Student: This site on a bacterial Trm112 family protein offers exposed strand backbone, with leucines and isoleucines lying beside polar and charged groups. How does a nanobody satisfy the hydrogen bonds and cover the greasy surface together?

The target is: MNASLLNKLCCPIDKHDLNIRIFAQHEDGEIKEALLTCPACSRYYPVVYGIPIMTPDAYREKALEEPILQKWGLEIAEGASQPFLLKE

The starting nanobody is: QVQLVESGGGLVQAGGSLRLSCAASGRTSSIQAMGWFRQAPGKEREIVGAILWHDGSTYYADSVRGRVTISRDYAQNTVYLQMNSLKPEDTAVYYCAAQDDYRLSGGFYEEDFKYWGQGTQVTVSS

Here is the predicted structure of the unmutated complex.
Amino acid sequence: MNASLLNKLCCPIDKHDLNIRIFAQHEDGEIKEALLTCPACSRYYPVVYGIPIMTPDAYREKALEEPILQKWGLEIAEGASQPFLLKE
Amino acid sequence: QVQLVESGGGLVQAGGSLRLSCAASGRTSSIQAMGWFRQAPGKEREIVGAILWHDGSTYYADSVRGRVTISRDYAQNTVYLQMNSLKPEDTAVYYCAAQDDYRLSGGFYEEDFKYWGQGTQVTVSS
């Protein structure tokens, strides 16, 4: 994922600007692994293999995302009334 | 979880140069950007500049543009502020700061920096 695509991303739920934490970036500046977070609704959106996972909730699987989140040292908030939140 | 320690401050004559260092320790893998701030006597703290940790992009305040350079050393988890052509108005306490994420929209704001050093005094004599 390159810088021009980053400038076009916003929270798919509320259209808010996102914050980023980069975990892996190639020397050409391409972002391979990162975490996008919405400061308005607290939802997270992982970037894996350079692809942001920003699809509707029905098409996201927490079990498929957990291994990369664990690699990054992050945990999904369990039992939350809203999906796709991280433990503090 | 991240500790920052500045060094390299001191007394220097106007027109001189000085290099500040900031060593990071603790959970340094969480660092996404580092910045330099300064506070002159009787003034509010202001940004001097910042660097994105992963790609090395730098940003400078207009008040110091062309006179300072920020660089980093990955092996030592250290960021540097090289200051040249120093003026008496550059006299301040200089702070190193770090943040663990950053805005896609850009910009560096003091309230976004979570980790701060204790500061190092720079005094520029005329």

Tutor: All structures and binding effects here are predictions, with no binder made or tested. Numbering is sequential along each chain, rather than by an antibody scheme. The binder's CDR3 loop runs along target residues Asp17 to Arg21, while its Gln32 in CDR1 and His54 in CDR2 meet target Ile22. Every mutation is in the binder, and each mutant is compared with the parent, the best design so far.

Student: Take Tyr102Leu with Leu104Tyr. Tyr102 rests on target Ile20, and Leu104 on target Leu6, Leu18, Ile20 and Leu36. Their backbones hydrogen-bond to those of Ile20 and Leu18, respectively.

Tutor: This mutant ranks far lower, with no reliable placement on the target. Tyrosine may fit the aliphatic patch poorly, but either mutation could be responsible.

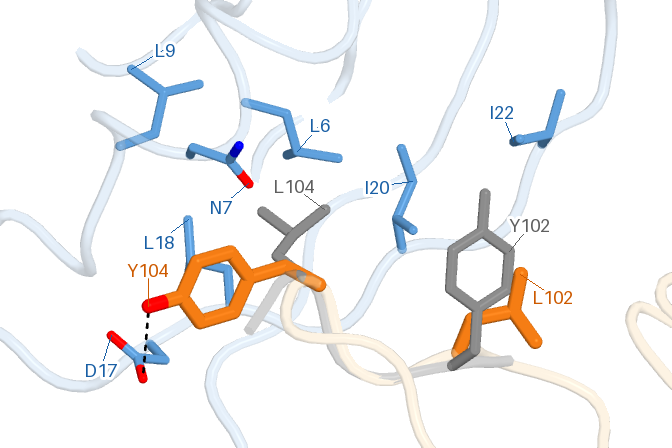
Tyr102Leu and Leu104Tyr, with old side chains gray, new ones orange, and target residues including Leu6, Leu18 and Ile20 blue. The close-ups each come from a single predicted structure, whose polar contacts are dashed; the text follows the consensus of the predictions, so the two can differ.

Student: What about Leu104Ile alone, on that same patch?

Tutor: It ranks about level, so the parent stays. Isoleucine keeps the backbone bond and trades target Leu36 for Leu9, suggesting that either isomer suits this surface.

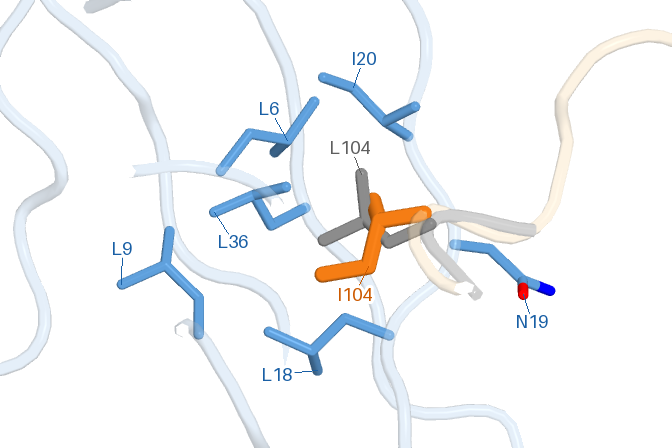
Leu104Ile among target Leu6, Leu9, Leu18, Ile20 and Leu36.

Student: Gln32 lies against target Arg21 and Ile22, hydrogen-bonding to the Ile22 backbone. How does Gln32His fare?

Tutor: Far lower, and its binding position is uncertain. Histidine can form hydrogen bonds, but its ring probably cannot match the reach of glutamine's flexible amide.

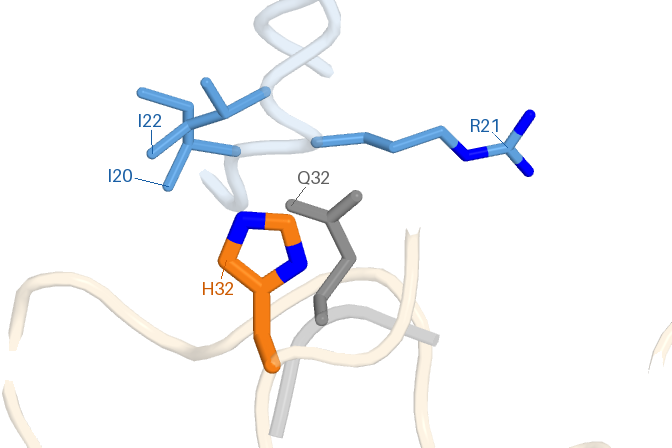
Gln32His beside target Arg21 and Ile22.

Student: Asp101 touches target Asn19 and Arg21. What does Asp101Trp do?

Tutor: It ranks higher and becomes the parent. Tryptophan touches the same residues, and binder Ser105 gains a backbone hydrogen bond to target Asp17. A broad ring may cover the flat amide and guanidinium groups better than aspartate does, despite giving up a charge complementary to arginine.

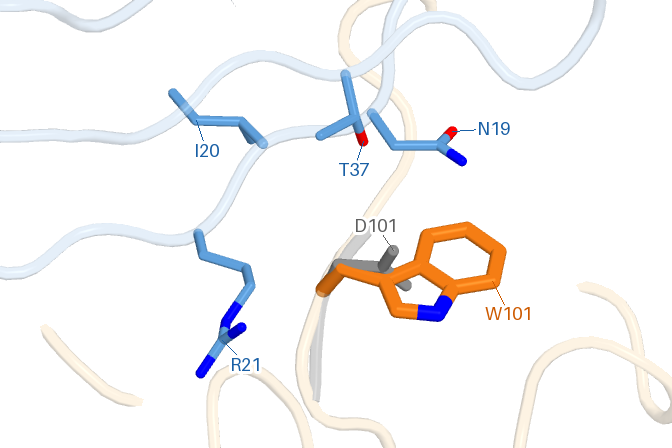
Asp101Trp beside target Asn19 and Arg21.

Student: And Arg103Tyr with Leu104Met? Arg103 only grazes target Asp17, Leu18 and Asn19, while Leu104 sits on the aliphatic patch.

Tutor: The pair ranks far below the parent. No dependable arrangement emerges, so contacts cannot explain the drop or separate the mutations.

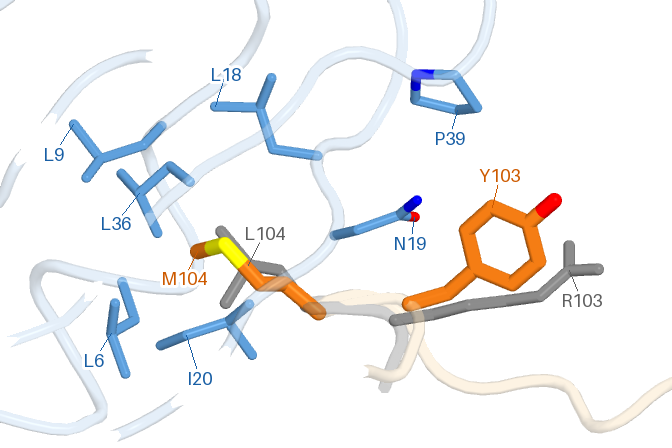
Arg103Tyr and Leu104Met near target Leu6, Leu18, Asn19 and Ile20.

Student: In this parent, Tyr102 lies against both Ile20 and Ile22 of the target. What happens with Tyr102Glu?

Tutor: It ranks much lower and cannot be placed with confidence. A carboxylate is probably costly to strip of water beside those isoleucines.

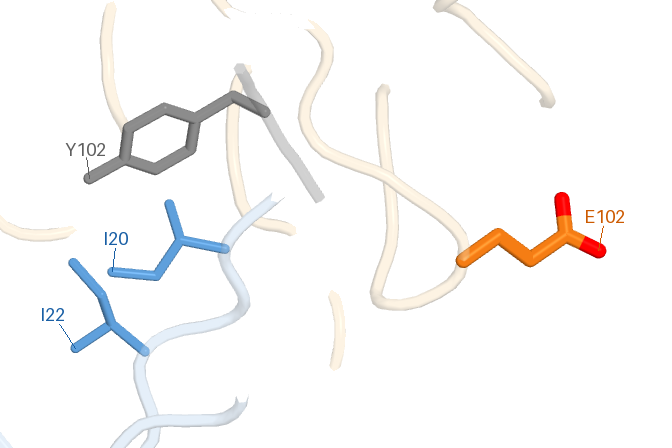
Tyr102Glu laid onto the parent's pose, beside target Ile20 and Ile22.

Student: Asp100's backbone hydrogen-bonds to target Arg21, and Ser105 bonds to target Asp17. How about Asp100Thr with Ser105Gly?

Tutor: That combination ranks lower. Threonine merely brushes Arg21, and glycine skims target Asp17 and Leu18. Lost hydrogen bonding at either position might account for it.

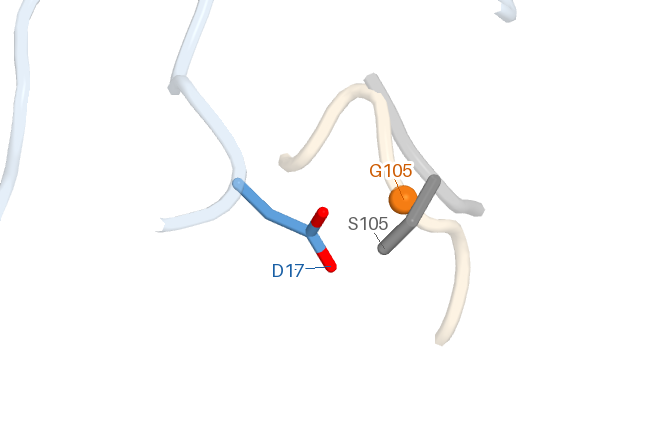
Ser105Gly from the double mutant, beside target Asp17.

Student: Does Ser105Glu, replacing that same partner of Asp17, change things?

Tutor: The rank hardly moves, and serine stays. Glutamate rests against target Asp17 despite their like charges, so this position appears tolerant.

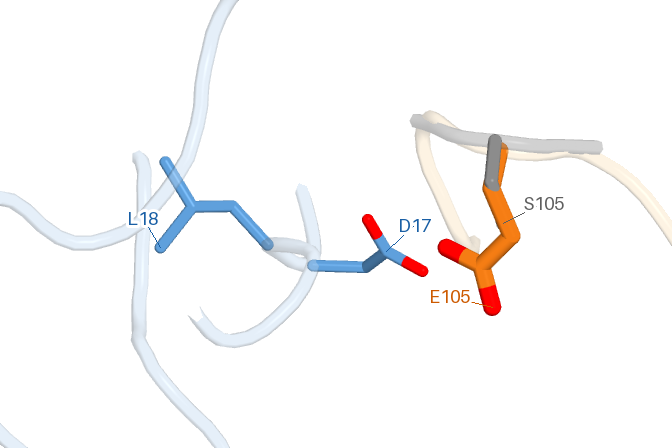
Ser105Glu beside target Asp17 and Leu18.

Student: Leu104Phe with Ser105Arg alters both the aliphatic contact and the Asp17 contact. Where does that rank?

Tutor: Far lower. Arginine forms a salt bridge with target Asp17 and bonds to the backbone of target Asn7 and Leu9. However, phenylalanine misses target Leu36, and binder Trp101 loses target Arg21. The bulkier pair may shift the loop, costing more than the new polar contacts repay.

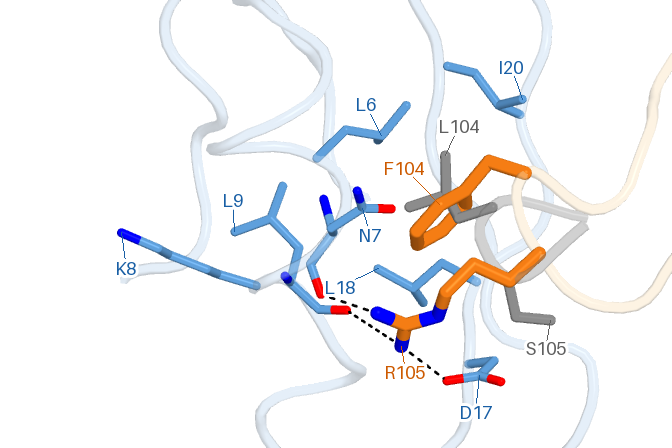
Leu104Phe and Ser105Arg near target Leu6, Asn7, Leu9, Asp17 and Leu18.

Student: What of Trp101Thr, where the ring covers target Asn19 and Arg21?

Tutor: This ranks far beneath the parent. Threonine touches target Ile20 instead, and binder Ser105 loses its bonds to target Asp17. A small branched residue probably neither covers that surface nor seats the loop as well.

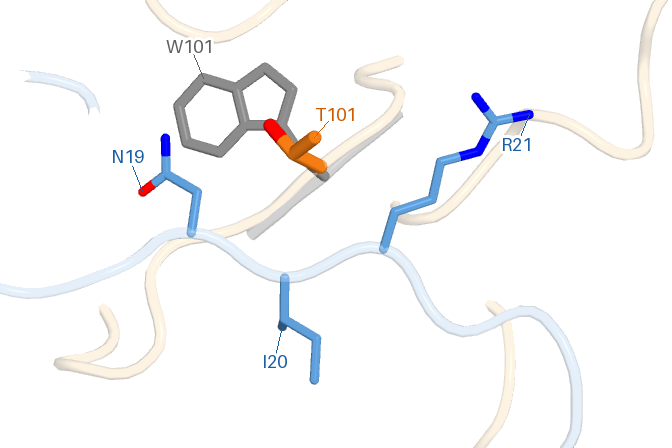
Trp101Thr beside target Asn19, Ile20 and Arg21.

Student: And Ser105Gly by itself, removing the hydroxyl next to target Asp17?

Tutor: It ranks about the same and is not kept. Glycine makes little contact, and binder Leu104 loses target Leu36. Serine's bonds therefore seem dispensable, which points to Asp100Thr as the likely liability in the earlier pair.

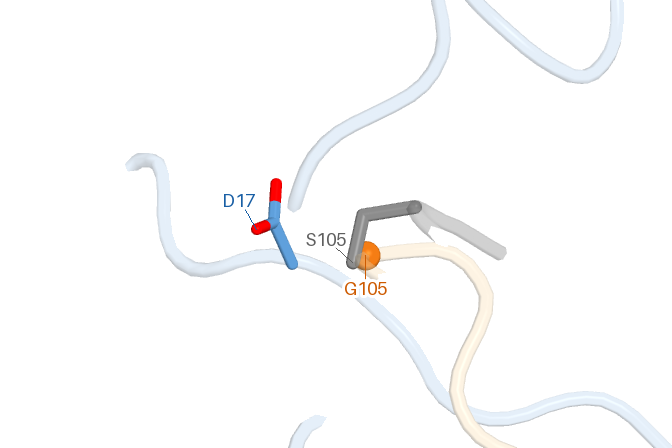
Ser105Gly beside target Asp17.

Student: How does Tyr102Lys do, in place of the ring on target Ile20 and Ile22?

Tutor: Lysine ranks lower. It retains the backbone bond and packing with Ile20 but loses Ile22, and binder Ser105 loses its backbone bond. Its long hydrocarbon stem may partly replace the ring, as glutamate's shorter one apparently cannot.

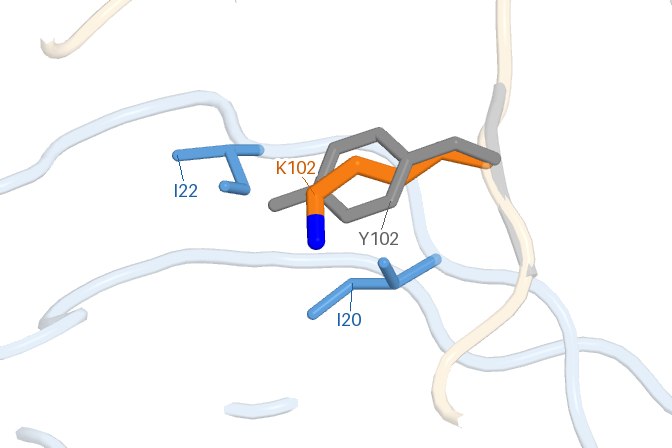
Tyr102Lys beside target Ile20 and Ile22.

Student: Arg103 has only glancing contact with target Asp17, Leu18 and Asn19. What follows from Arg103Asn?

Tutor: A lower rank. Asparagine hydrogen-bonds to Asn19, but binder Leu104 loses target Leu36, and binder Ser105 exchanges its backbone bond to Asp17 for packing. Similar losses are tolerated with Ser105Gly, so the contacts leave this result unexplained.

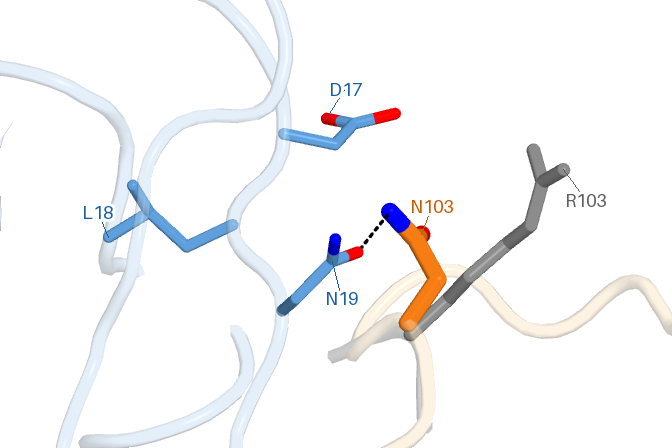
Arg103Asn beside target Asp17, Leu18 and Asn19.

Student: What about Gln32Tyr, replacing the amide that bonds to target Ile22's backbone?

Tutor: The mutant ranks far lower, without a trustworthy docked position. Together with the histidine result, this suggests that a slender amide fits where rings do not.

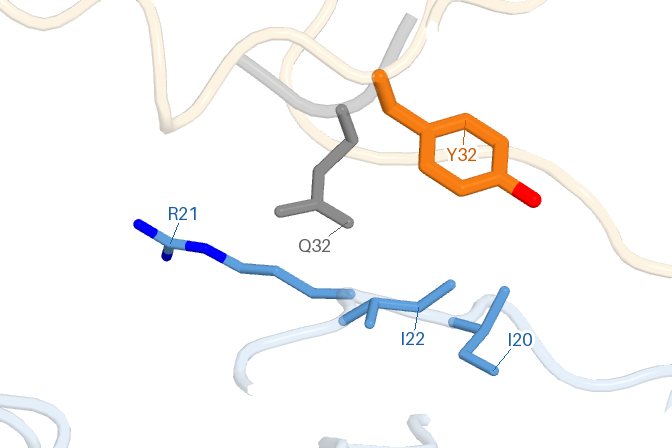
Gln32Tyr near target Ile20, Arg21 and Ile22.

Student: Consider Trp101Tyr with Tyr102Ser. The old rings span target Asn19 through Ile22.

Tutor: Together they rank much lower, and the complex is poorly defined. Serine plausibly leaves the target isoleucines uncovered, but tyrosine at 101 cannot be judged separately.

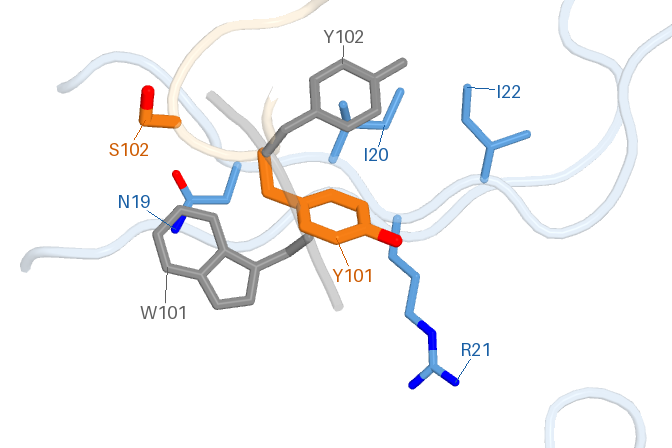
Trp101Tyr and Tyr102Ser along target Asn19 to Ile22.

Student: And Leu104Ile with Gly107Glu? Leu104 occupies the aliphatic patch, while Gly107 has no consistent target contact.

Tutor: This pair ranks higher and joins Trp101 in the new parent. Isoleucine again trades target Leu36 for Leu9, binder Ser105 loses its bonds to target Asp17, and Glu107 finds no steady partner. Leu104Ile alone is neutral in the starting design, so glutamate or the combination may matter, though the contacts do not show how.

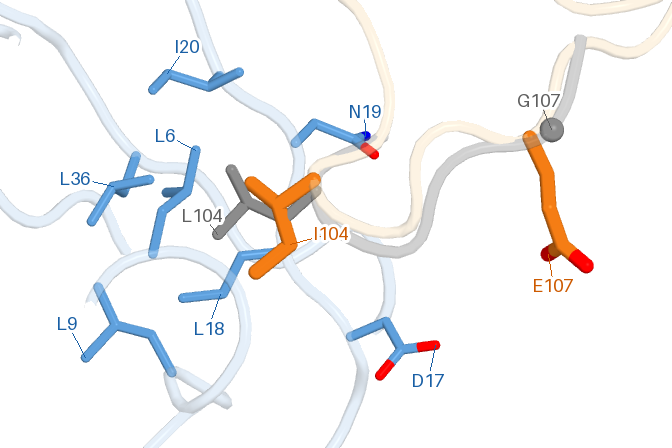
Leu104Ile and Gly107Glu, with target Leu6, Leu9, Asp17, Leu18 and Ile20.

Student: Asp100 still bonds through its backbone to target Arg21. How does Asp100Trp compare?

Tutor: It ranks below the parent. Tryptophan scarcely meets Arg21 and the bond is gone, suggesting that aspartate helps position its own backbone.

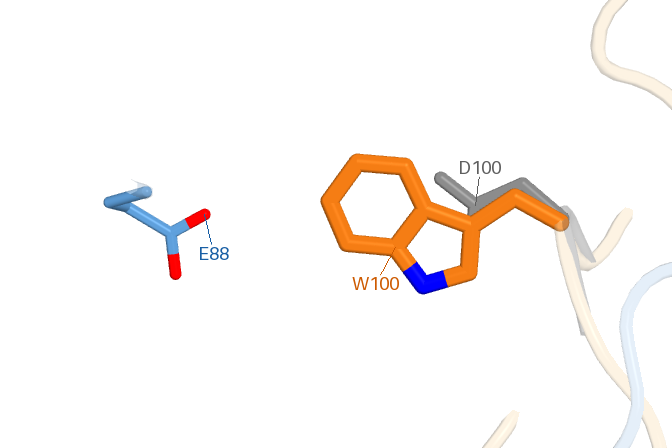
Asp100Trp with target Glu88.

Student: And Asp100Ile, at the same Arg21 contact?

Tutor: Isoleucine ranks far lower, also losing the bond and only grazing Arg21. Threonine, tryptophan and isoleucine all remove a negative charge that may shape the loop or attract the arginine. The contacts do not explain why isoleucine costs so much.

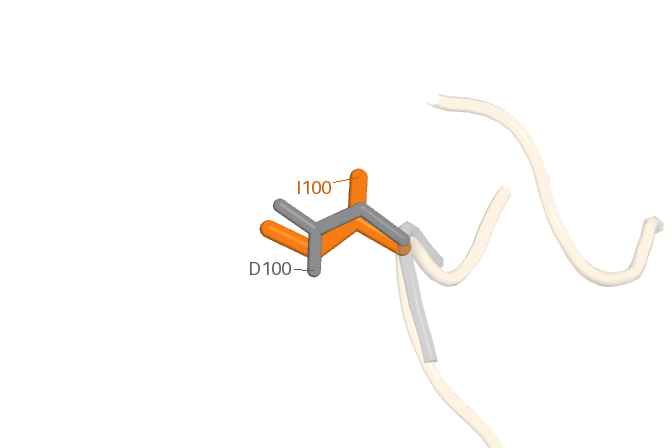
Asp100Ile, with no target residue near enough to draw.

Student: Ile104 nestles against target Leu6, Leu9, Leu18 and Ile20. What does Ile104Lys give?

Tutor: A far lower rank. Lysine keeps the Leu18 backbone bond, forms a salt bridge with target Asp17, and bonds to the backbone of target Leu6, Asn7 and Leu9. Yet it stops packing against Leu9 and Ile20, and polar bonds probably cannot repay putting a charge on this greasy patch.

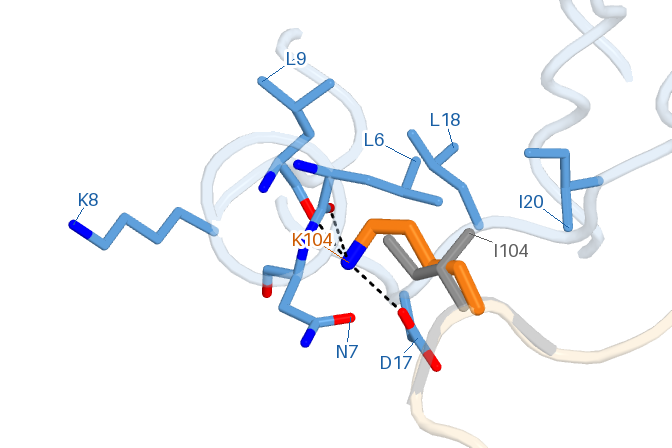
Ile104Lys among target Leu6, Asn7, Leu9, Asp17, Leu18 and Ile20.

Student: Which design ranks highest overall?

Tutor: The one carrying Asp101Trp, Leu104Ile and Gly107Glu. It ranks far higher than the start, with moderate confidence in its predicted interface.

Its sequence is: QVQLVESGGGLVQAGGSLRLSCAASGRTSSIQAMGWFRQAPGKEREIVGAILWHDGSTYYADSVRGRVTISRDYAQNTVYLQMNSLKPEDTAVYYCAAQDWYRISGEFYEEDFKYWGQGTQVTVSS

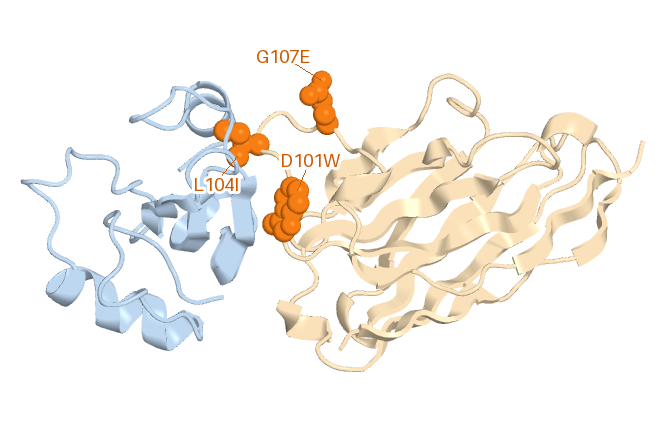
The final complex, with the target pale blue, the binder pale orange, and side chains that differ from the start as orange spheres.

Student: So what does this target want from a binder?

Tutor: The predictions favor a CDR3 whose backbone pairs with target Ile20 and Leu18 through positions 102 and 104. Along it, they prefer tryptophan at 101 over target Asn19 and Arg21, tyrosine at 102 against the target isoleucines, and isoleucine or leucine at 104 on the aliphatic patch. They also favor keeping binder Gln32 and Asp100 with their hydrogen bonds, and Arg103 for less clear reasons. Position 105 accepts serine, glycine or glutamate, while Glu107 is supported only alongside Ile104.

They disfavor rings at 32, threonine at 101, bulky hydrophobic residues at 100, and the charged replacements tried at 102 and 104. Above all, they argue against giving up the central packing in exchange for extra salt bridges or hydrogen bonds.